Variants of a minibinder against YceI

The target is the protein YceI from Betaproteobacteria.

Target sequence: MTSRILKSTGTAFAAVLLTFNAHAVEYKAIDAAKSNVAFSYKQMGVGMDGKFKKFSAQLNFDPTKPAAAKATLEIDLASIDTGSSEADQEVTGKSWFHTAAFPKAVFVSNQIKQTAANQFEVAGKLTIKGQTKDISFPLKQTAQGNVGMFNGSFVMRRADFNIGEGMWAKFDTVANEVQVNFQITALASK

Starting binder sequence: SSSEEEKEDADALYIIVFLFLFFKDDPKKFKVALKNALKMLTPKQQRMAREVEREYDAYIRRKRQ

The predicted pose of the binder on its target:
């Protein structure tokens, strides 16, 4: 039986190699209208949600130099929307974000590694209210045509940034852990 | 001191009034938040919080009529 399947093996092997596509696509500035920066936390044990309505980001990713990739996110803190105007006034005030003195939260990456197809590990520095902390988080990419969507999440500790001082710290009314969830939409560039 | 106690009582009341305003459209969430807040309050502050609760309940009744 000379039915050697060896000649078709090369094609199947090439197809297997092509199924692991490194998605090292260069992206331009984000589409903020199709992006979202949201958070959730507990107040007196009750689950609460909020978002920021104004932010900007840049993503520079060179597929030949992944170690040189850079991402930045700037959030206009006064654009916070907790669903309550009274809460929004409080959290933009001196005891919380103090947006009159510290109008922006800024994230700047210092390392972006691809960990699998469409998956990344991002590390960098988050600065809020004059306090800078290292954070890292997984990031998942989903492509829709020439549009890339990047989803990530991490937990921050608001006290590390002096968010919620004075009476709010005394009564321990708002949980320290804040779950941040975001989706950044960007155009692929070729 | 008495002045420090008065300030702490005012801070506690301020927080409870914000729970009222924050949850003005969600009485179930307000009641959960208030129950948890009461655990952190002195007996005097609890009496102040229960007064705010009575006003909240009256507000909810008026809103639903």
């Amino acid at each position: 039986m000379t039915s050697r399947i060896l000649k078709s093996t090369g094609t199947a092997f090439a197809a297997v190699l092509l199924t692991f596509n490194a998605h090292a696509v260069e992206y331009k500035a984000i589409d903020a209208a199709k992006s979202n920066v949201a958070f959730s936390y507990k107040q007196m044990g009750v689950g609460m949600d909020g978002k920021f309505k104004k932010f900007s980001a840049q993503l520079n990713f060179d597929p030949t130099k992944p170690a040189a990739a850079k991402a930045t996110l700037e959030i206009d803190l006064a654009s916070i929307d907790t669903g309550s105007s009274e809460a929004d006034q409080e959290v933009t005030g001196k005891s919380w974000f103090h947006t009159a003195a510290f109008p922006k939260a800024v994230f700047v990456s210092n390392q972006i590694k691809q960990t699998a197809a469409n998956q990344f590990e991002v590390a960098g520095k988050l600065t809020i209210k004059g306090q800078t902390k290292d954070i890292s988080f997984p990031l998942k990419q989903t492509a829709q045509g020439n549009v890339g969507m990047f989803n990530g999440s991490f937990v921050m500790r608001r006290a590390d940034f002096n968010i919620g001082e004075g009476m709010w710290a005394k009564f321990d009314t708002v949980a320290n852990e804040v779950q941040v969830n975001f989706q950044i939409t960007a155009l692929a560039s070729k | 001191s008495s002045s420090e106690e008065e300030k702490e009582d005012a801070d506690a009341l301020y927080i409870i009034v914000f729970l009222f305003l924050f949850f003005k459209d969600d009485p179930k969430k307000f009641k959960v938040a208030l129950k948890n807040a009461l655990k952190m309050l002195t007996p005097k502050q609890q009496r102040m919080a229960r007064e705010v609760e009575r006003e909240y309940d009256a507000y909810i009744r008026r809103k639903r009529q």

Nothing here is measured: every structure and every effect on binding is a computed prediction.

1. The binder's Tyr14, on its first helix, hydrogen-bonds to target Glu90 and rests against Met167 and Trp168, while its Ala33, on the second helix, only grazes target Met44 and Val46. What happens with Tyr14→Arg and Ala33→Met together? The mutant ranks far worse, and the start remains the running best. No reliable bound arrangement emerges, so there are no new contacts to inspect. Losing the tyrosine's interactions is a plausible cause, but the two replacements cannot be judged separately.

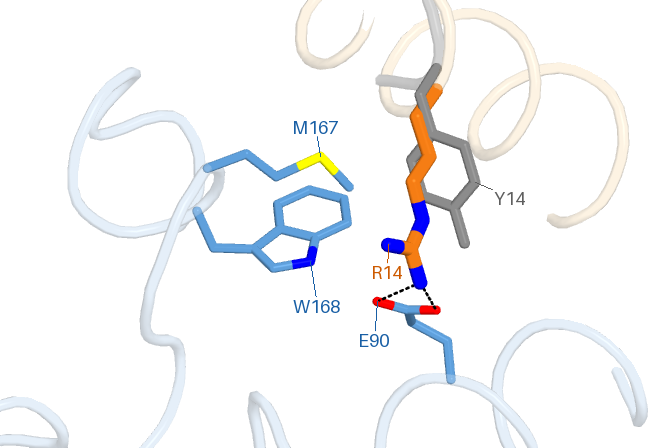
Tyr14→Arg near target Glu90, Met167 and Trp168, with the old side chain gray, the new one orange and target residues blue. Each close-up shows one of several predicted models, with close polar atoms joined by dashes; a bond that most other predictions lack is treated as absent in the text.

2. Suppose only the lightly touching alanine changes: how does Ala33→Gln fare? Predicted affinity is about the same, and the replacement is not kept. The glutamine hydrogen-bonds to both the backbone and the side chain of target Gln43 and lies against Met44 and Val46. Meanwhile, binder Leu19 loses target Gln43 and binder Phe23 loses target Val46, so gains and losses may cancel.

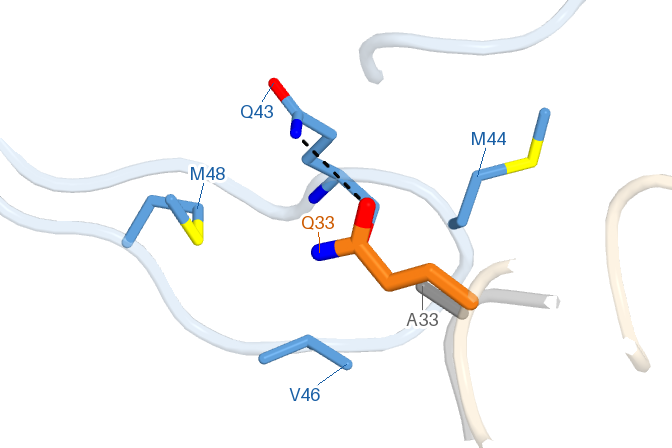
Ala33→Gln with target Gln43, Met44, Val46 and Met48.

3. On the binder's first helix, Ala12 touches target Phe171, and Phe22 lies against target Met48 and Ala87. What should we expect from Ala12→Gly with Phe22→Gln? This mutant ranks better and becomes the running best. Gly12 has no stable partner, and binder Leu19 loses target Gln43, but Gln22 keeps both of the phenylalanine's contacts and adds a hydrogen bond to Gln43. An amide may suit this spot because it can pair with that polar strand residue, although neither replacement is tested alone.

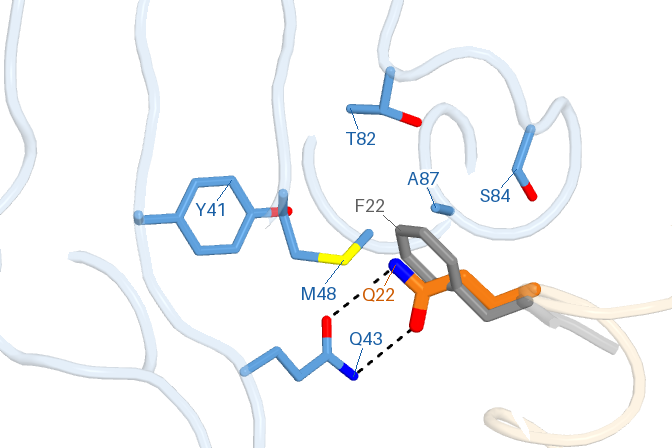
Phe22→Gln among target residues including Gln43, Met48 and Ala87.

4. Binder Ile15 sits against target Met167 and Trp168, and binder Ala37, on the second helix, against target Met44. How do two large rings do here, as Ile15→Trp and Ala37→Trp? Predicted affinity is lower, and both are dropped. Trp15 keeps the old partners and also reaches target Gln43, Met44, Thr173 and Val174, while Trp37 still touches Met44. Binder Tyr14 no longer packs against target Glu90, which suggests that added bulk at one or both positions disturbs the neighboring fit. Touching more of the target need not make a better design.

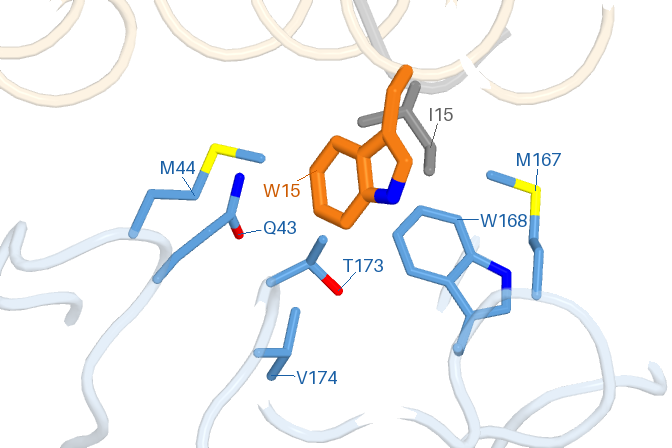
Ile15→Trp with target Gln43, Met44, Met167, Trp168, Thr173 and Val174.

5. In the running best, Tyr14 hydrogen-bonds to target Glu90 and packs against both it and Met167. What does Tyr14→Glu do? It ranks worse, so the tyrosine stays. The glutamate retains only the Met167 contact. The likely cost is the loss of a broad ring and a hydroxyl that can donate a hydrogen bond, and placing a negative charge near Glu90 may add to it.

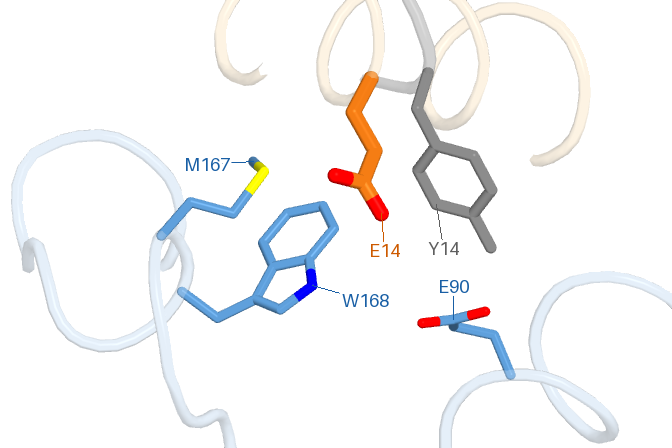
Tyr14→Glu beside target Glu90, Met167 and Trp168.

6. Near the end of the binder's first helix, Leu21 touches target Glu86, and Phe23 touches target Val46 and Met48. Where do Leu21→Met and Phe23→Trp take the design? The ranking hardly moves, and neither is carried forward. Met21 has no lasting contact, whereas Trp23 adds target Gln43 and Met44 to the old partners, and binder Leu19 gains target Gln43, Trp168 and Thr173. Other losses may offset this: binder Lys24 gives up its salt bridge to target Glu86, and binder Tyr14 and Ala37 stop packing against target Glu90 and Met44, respectively.

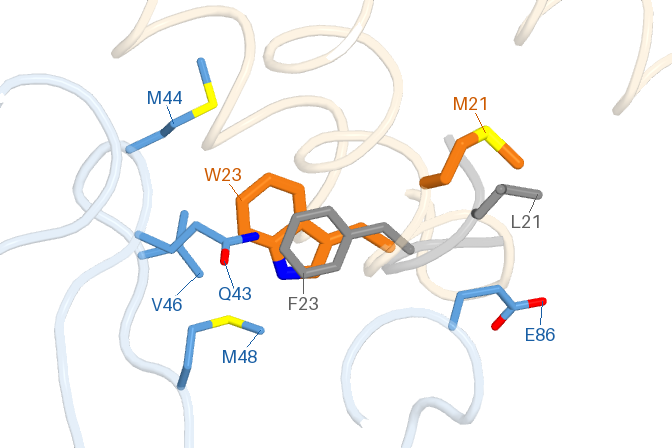
Phe23→Trp and Leu21→Met with target Gln43, Met44, Val46, Met48 and Glu86.

7. From the binder's second helix, Asn36 leans on target Met44 and hydrogen-bonds to its backbone. What follows from Asn36→Met? Predicted affinity is far lower, and the asparagine is retained. The mutant cannot be placed on the target with any certainty. Methionine offers a nonpolar surface but has no amide to make that backbone bond, which may be what holds this target loop against the helix.

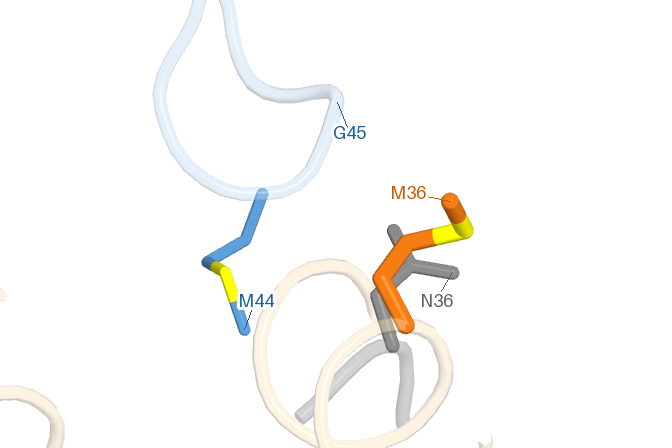
Asn36→Met next to target Met44 and Gly45.

8. Phe18, on the binder's first helix, meets target Ala87, Glu90 and Trp168. What does adding a hydroxyl, through Phe18→Tyr, mean for the design? It ranks about level with the running best, which keeps its phenylalanine. The tyrosine touches the same residues and gains no hydrogen bond to the target, so the shared ring probably does the work.

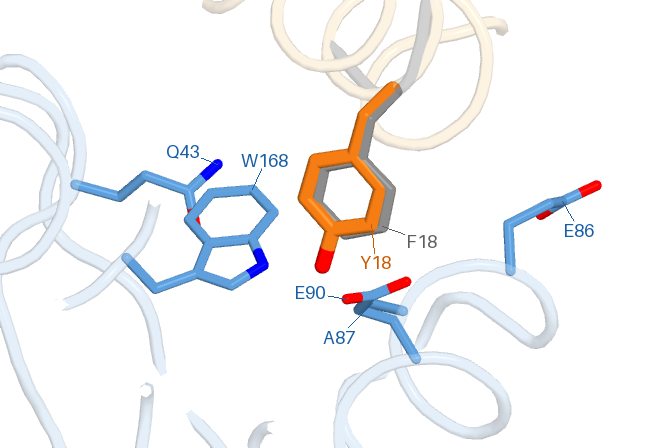
Phe18→Tyr among target residues including Ala87, Glu90 and Trp168.

9. Binder Asp11, on the first helix, touches target Met167, and binder Asn36 has its bond to the backbone of target Met44. What if both become nonpolar, with Asp11→Leu and Asn36→Leu? The mutant ranks far worse and is set aside, with no trustworthy model of the complex. Like methionine, leucine at position 36 cannot supply the side-chain hydrogen bond, which fits the result, but the replacement at position 11 could also contribute.

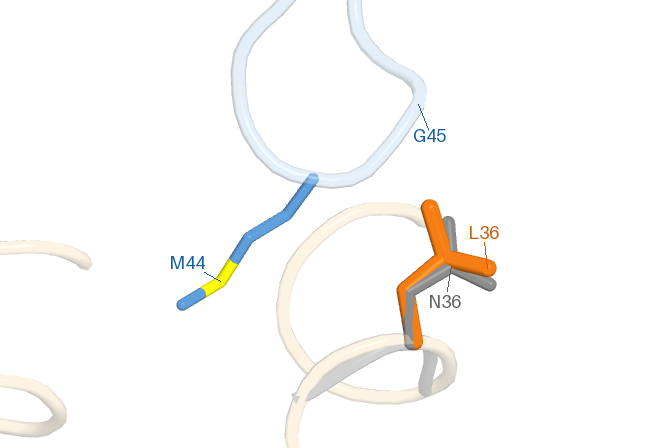
Asn36→Leu near target Met44 and Gly45, with the mutant laid onto the earlier design's pose.

10. Binder Ala33 still only brushes target Met44 and Val46, but the running best now carries Gly12 and Gln22. How does Ala33→Gln fare in this setting? Predicted affinity is higher, and this mutant becomes the running best. Gln33 again hydrogen-bonds to the backbone and side chain of target Gln43 and lies against Met44 and Val46. Binder Lys24 gains packing against target Glu86, while binder Ile15, Leu19 and Phe23 lose target Met167, Met44 and Val46, respectively. Gln22 and Gln33 now both engage target Gln43, and their cooperation may explain why a previously neutral replacement helps.

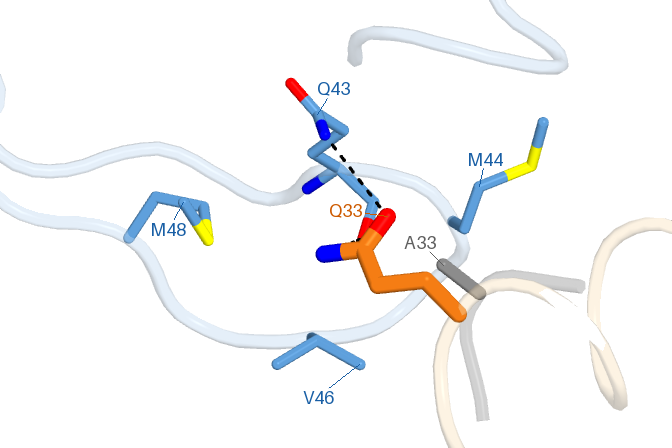
Ala33→Gln alongside target Gln43, Met44, Val46 and Met48.

11. Binder Gln22 hydrogen-bonds to target Gln43 and touches Ala87. What comes of a shorter polar side chain, Gln22→Ser? The design ranks far worse, so the glutamine stays. Serine only skims target Ser84 and Ala87, the bond to Gln43 is gone, and binder Ala37 loses target Met44. Polarity alone seems insufficient: the position probably needs the reach that both glutamine and phenylalanine have.

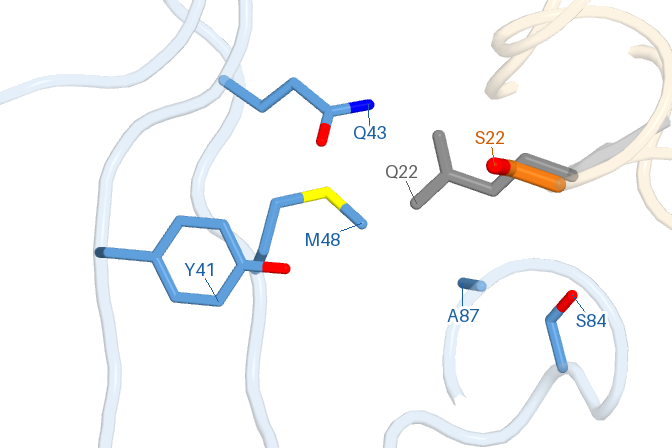
Gln22→Ser with target Tyr41, Gln43, Met48, Ser84 and Ala87.

12. Binder Tyr14 now lies against target Glu90, Met167 and Trp168, with its hydrogen bond to Glu90 intact. How does the uncharged replacement Tyr14→Leu compare? Its predicted affinity is lower, and it is not kept. Leucine touches only Met167, although binder Met40 gains a contact with target Met44. Since glutamate is left with the same lone partner, the simplest reading is that both lack what the tyrosine's ring and hydroxyl provide, whatever their charge.

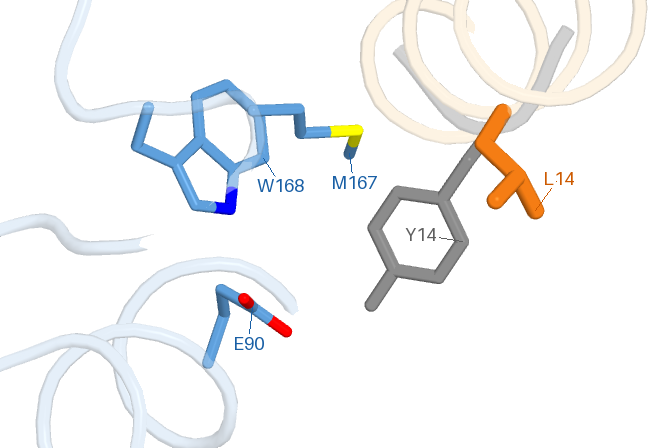
Tyr14→Leu beside target Glu90, Met167 and Trp168.

13. The binder's small Ala37 touches target Met44. What is the effect of Ala37→Tyr on its own? The mutant ranks better and takes over as the running best. Tyr37 has the same partner, and binder Leu19 regains its contact with target Met44. An aromatic face probably covers the flexible methionine more fully than a methyl group can. The earlier tryptophan here came with Ile15→Trp, so that result does not show that rings are unwelcome at position 37.

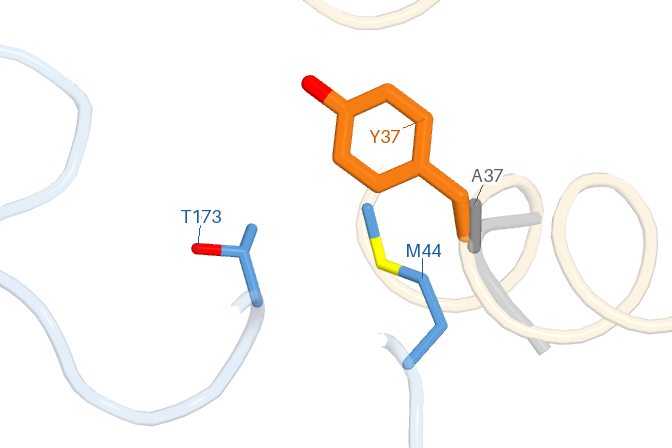
Ala37→Tyr with target Met44 and Thr173.

14. Glu5, early in the binder's first helix, makes no persistent contact with the target. Does Glu5→Asp matter? Predicted affinity is essentially unchanged, and the running best stands. The aspartate finds no partner either, and shortening a side chain away from the interface while keeping its charge presumably alters little.

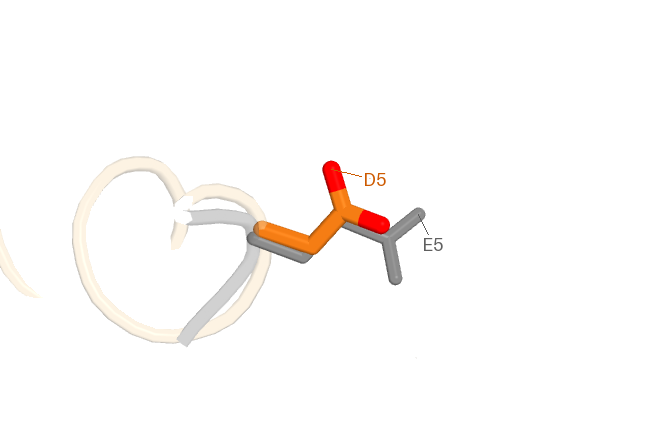
Glu5→Asp, with no target residue near enough to be drawn.

15. Binder Asp11 rests against the nonpolar side chain of target Met167. What happens when Asp11→Leu is made alone? Predicted affinity is far lower, and the aspartate stays. Leucine still touches Met167, so the contacts do not explain the drop. The result does show that this replacement can be costly even with binder Asn36 in place.

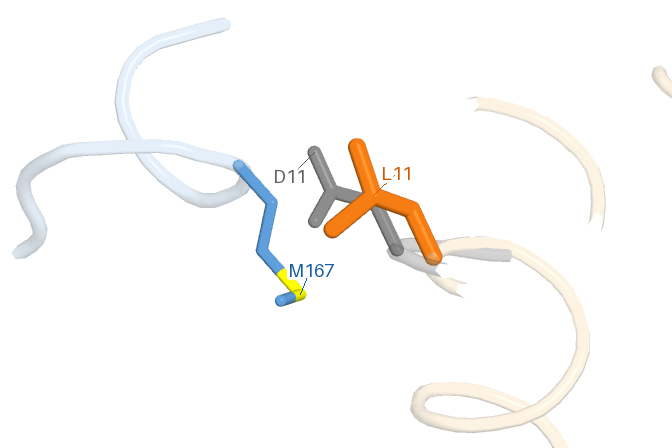
Asp11→Leu next to target Met167.

The best design overall is mutant 13, which carries Ala12→Gly, Phe22→Gln, Ala33→Gln and Ala37→Tyr. It ranks far better than the start, and its interface is predicted with confidence.

Final binder sequence: SSSEEEKEDADGLYIIVFLFLQFKDDPKKFKVQLKNYLKMLTPKQQRMAREVEREYDAYIRRKRQ

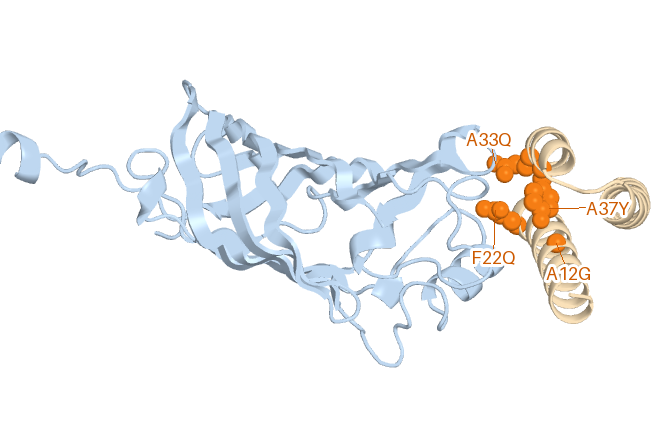
The whole final complex, with the target pale blue, the binder pale orange and the side chains that differ from the start as orange spheres.

What, then, does this target want from a binder? Around target Gln43 and Met44, the predictions favor hydrogen-bonding amides: glutamines at binder positions 22 and 33 for Gln43, and asparagine at 36 for the Met44 backbone. They also favor tyrosine at 37, which joins binder Leu19 and Met40 around that methionine.

Along the binder's first helix, they favor tyrosine at 14, bonding to target Glu90 and lying against Met167 and Trp168, and aspartate over leucine at 11. Either phenylalanine or tyrosine serves at 18. In the final model, binder Ile15 and Phe23 add nonpolar packing, and binder Lys24 forms a salt bridge with target Glu86.

The predictions argue against shortening Gln22 to serine, giving up Tyr14, making Asp11 or Asn36 nonpolar, and placing tryptophans at 15 and 37 together. They also favor judging each replacement in its setting, since Gln33 helps only in the design that already carries Gly12 and Gln22.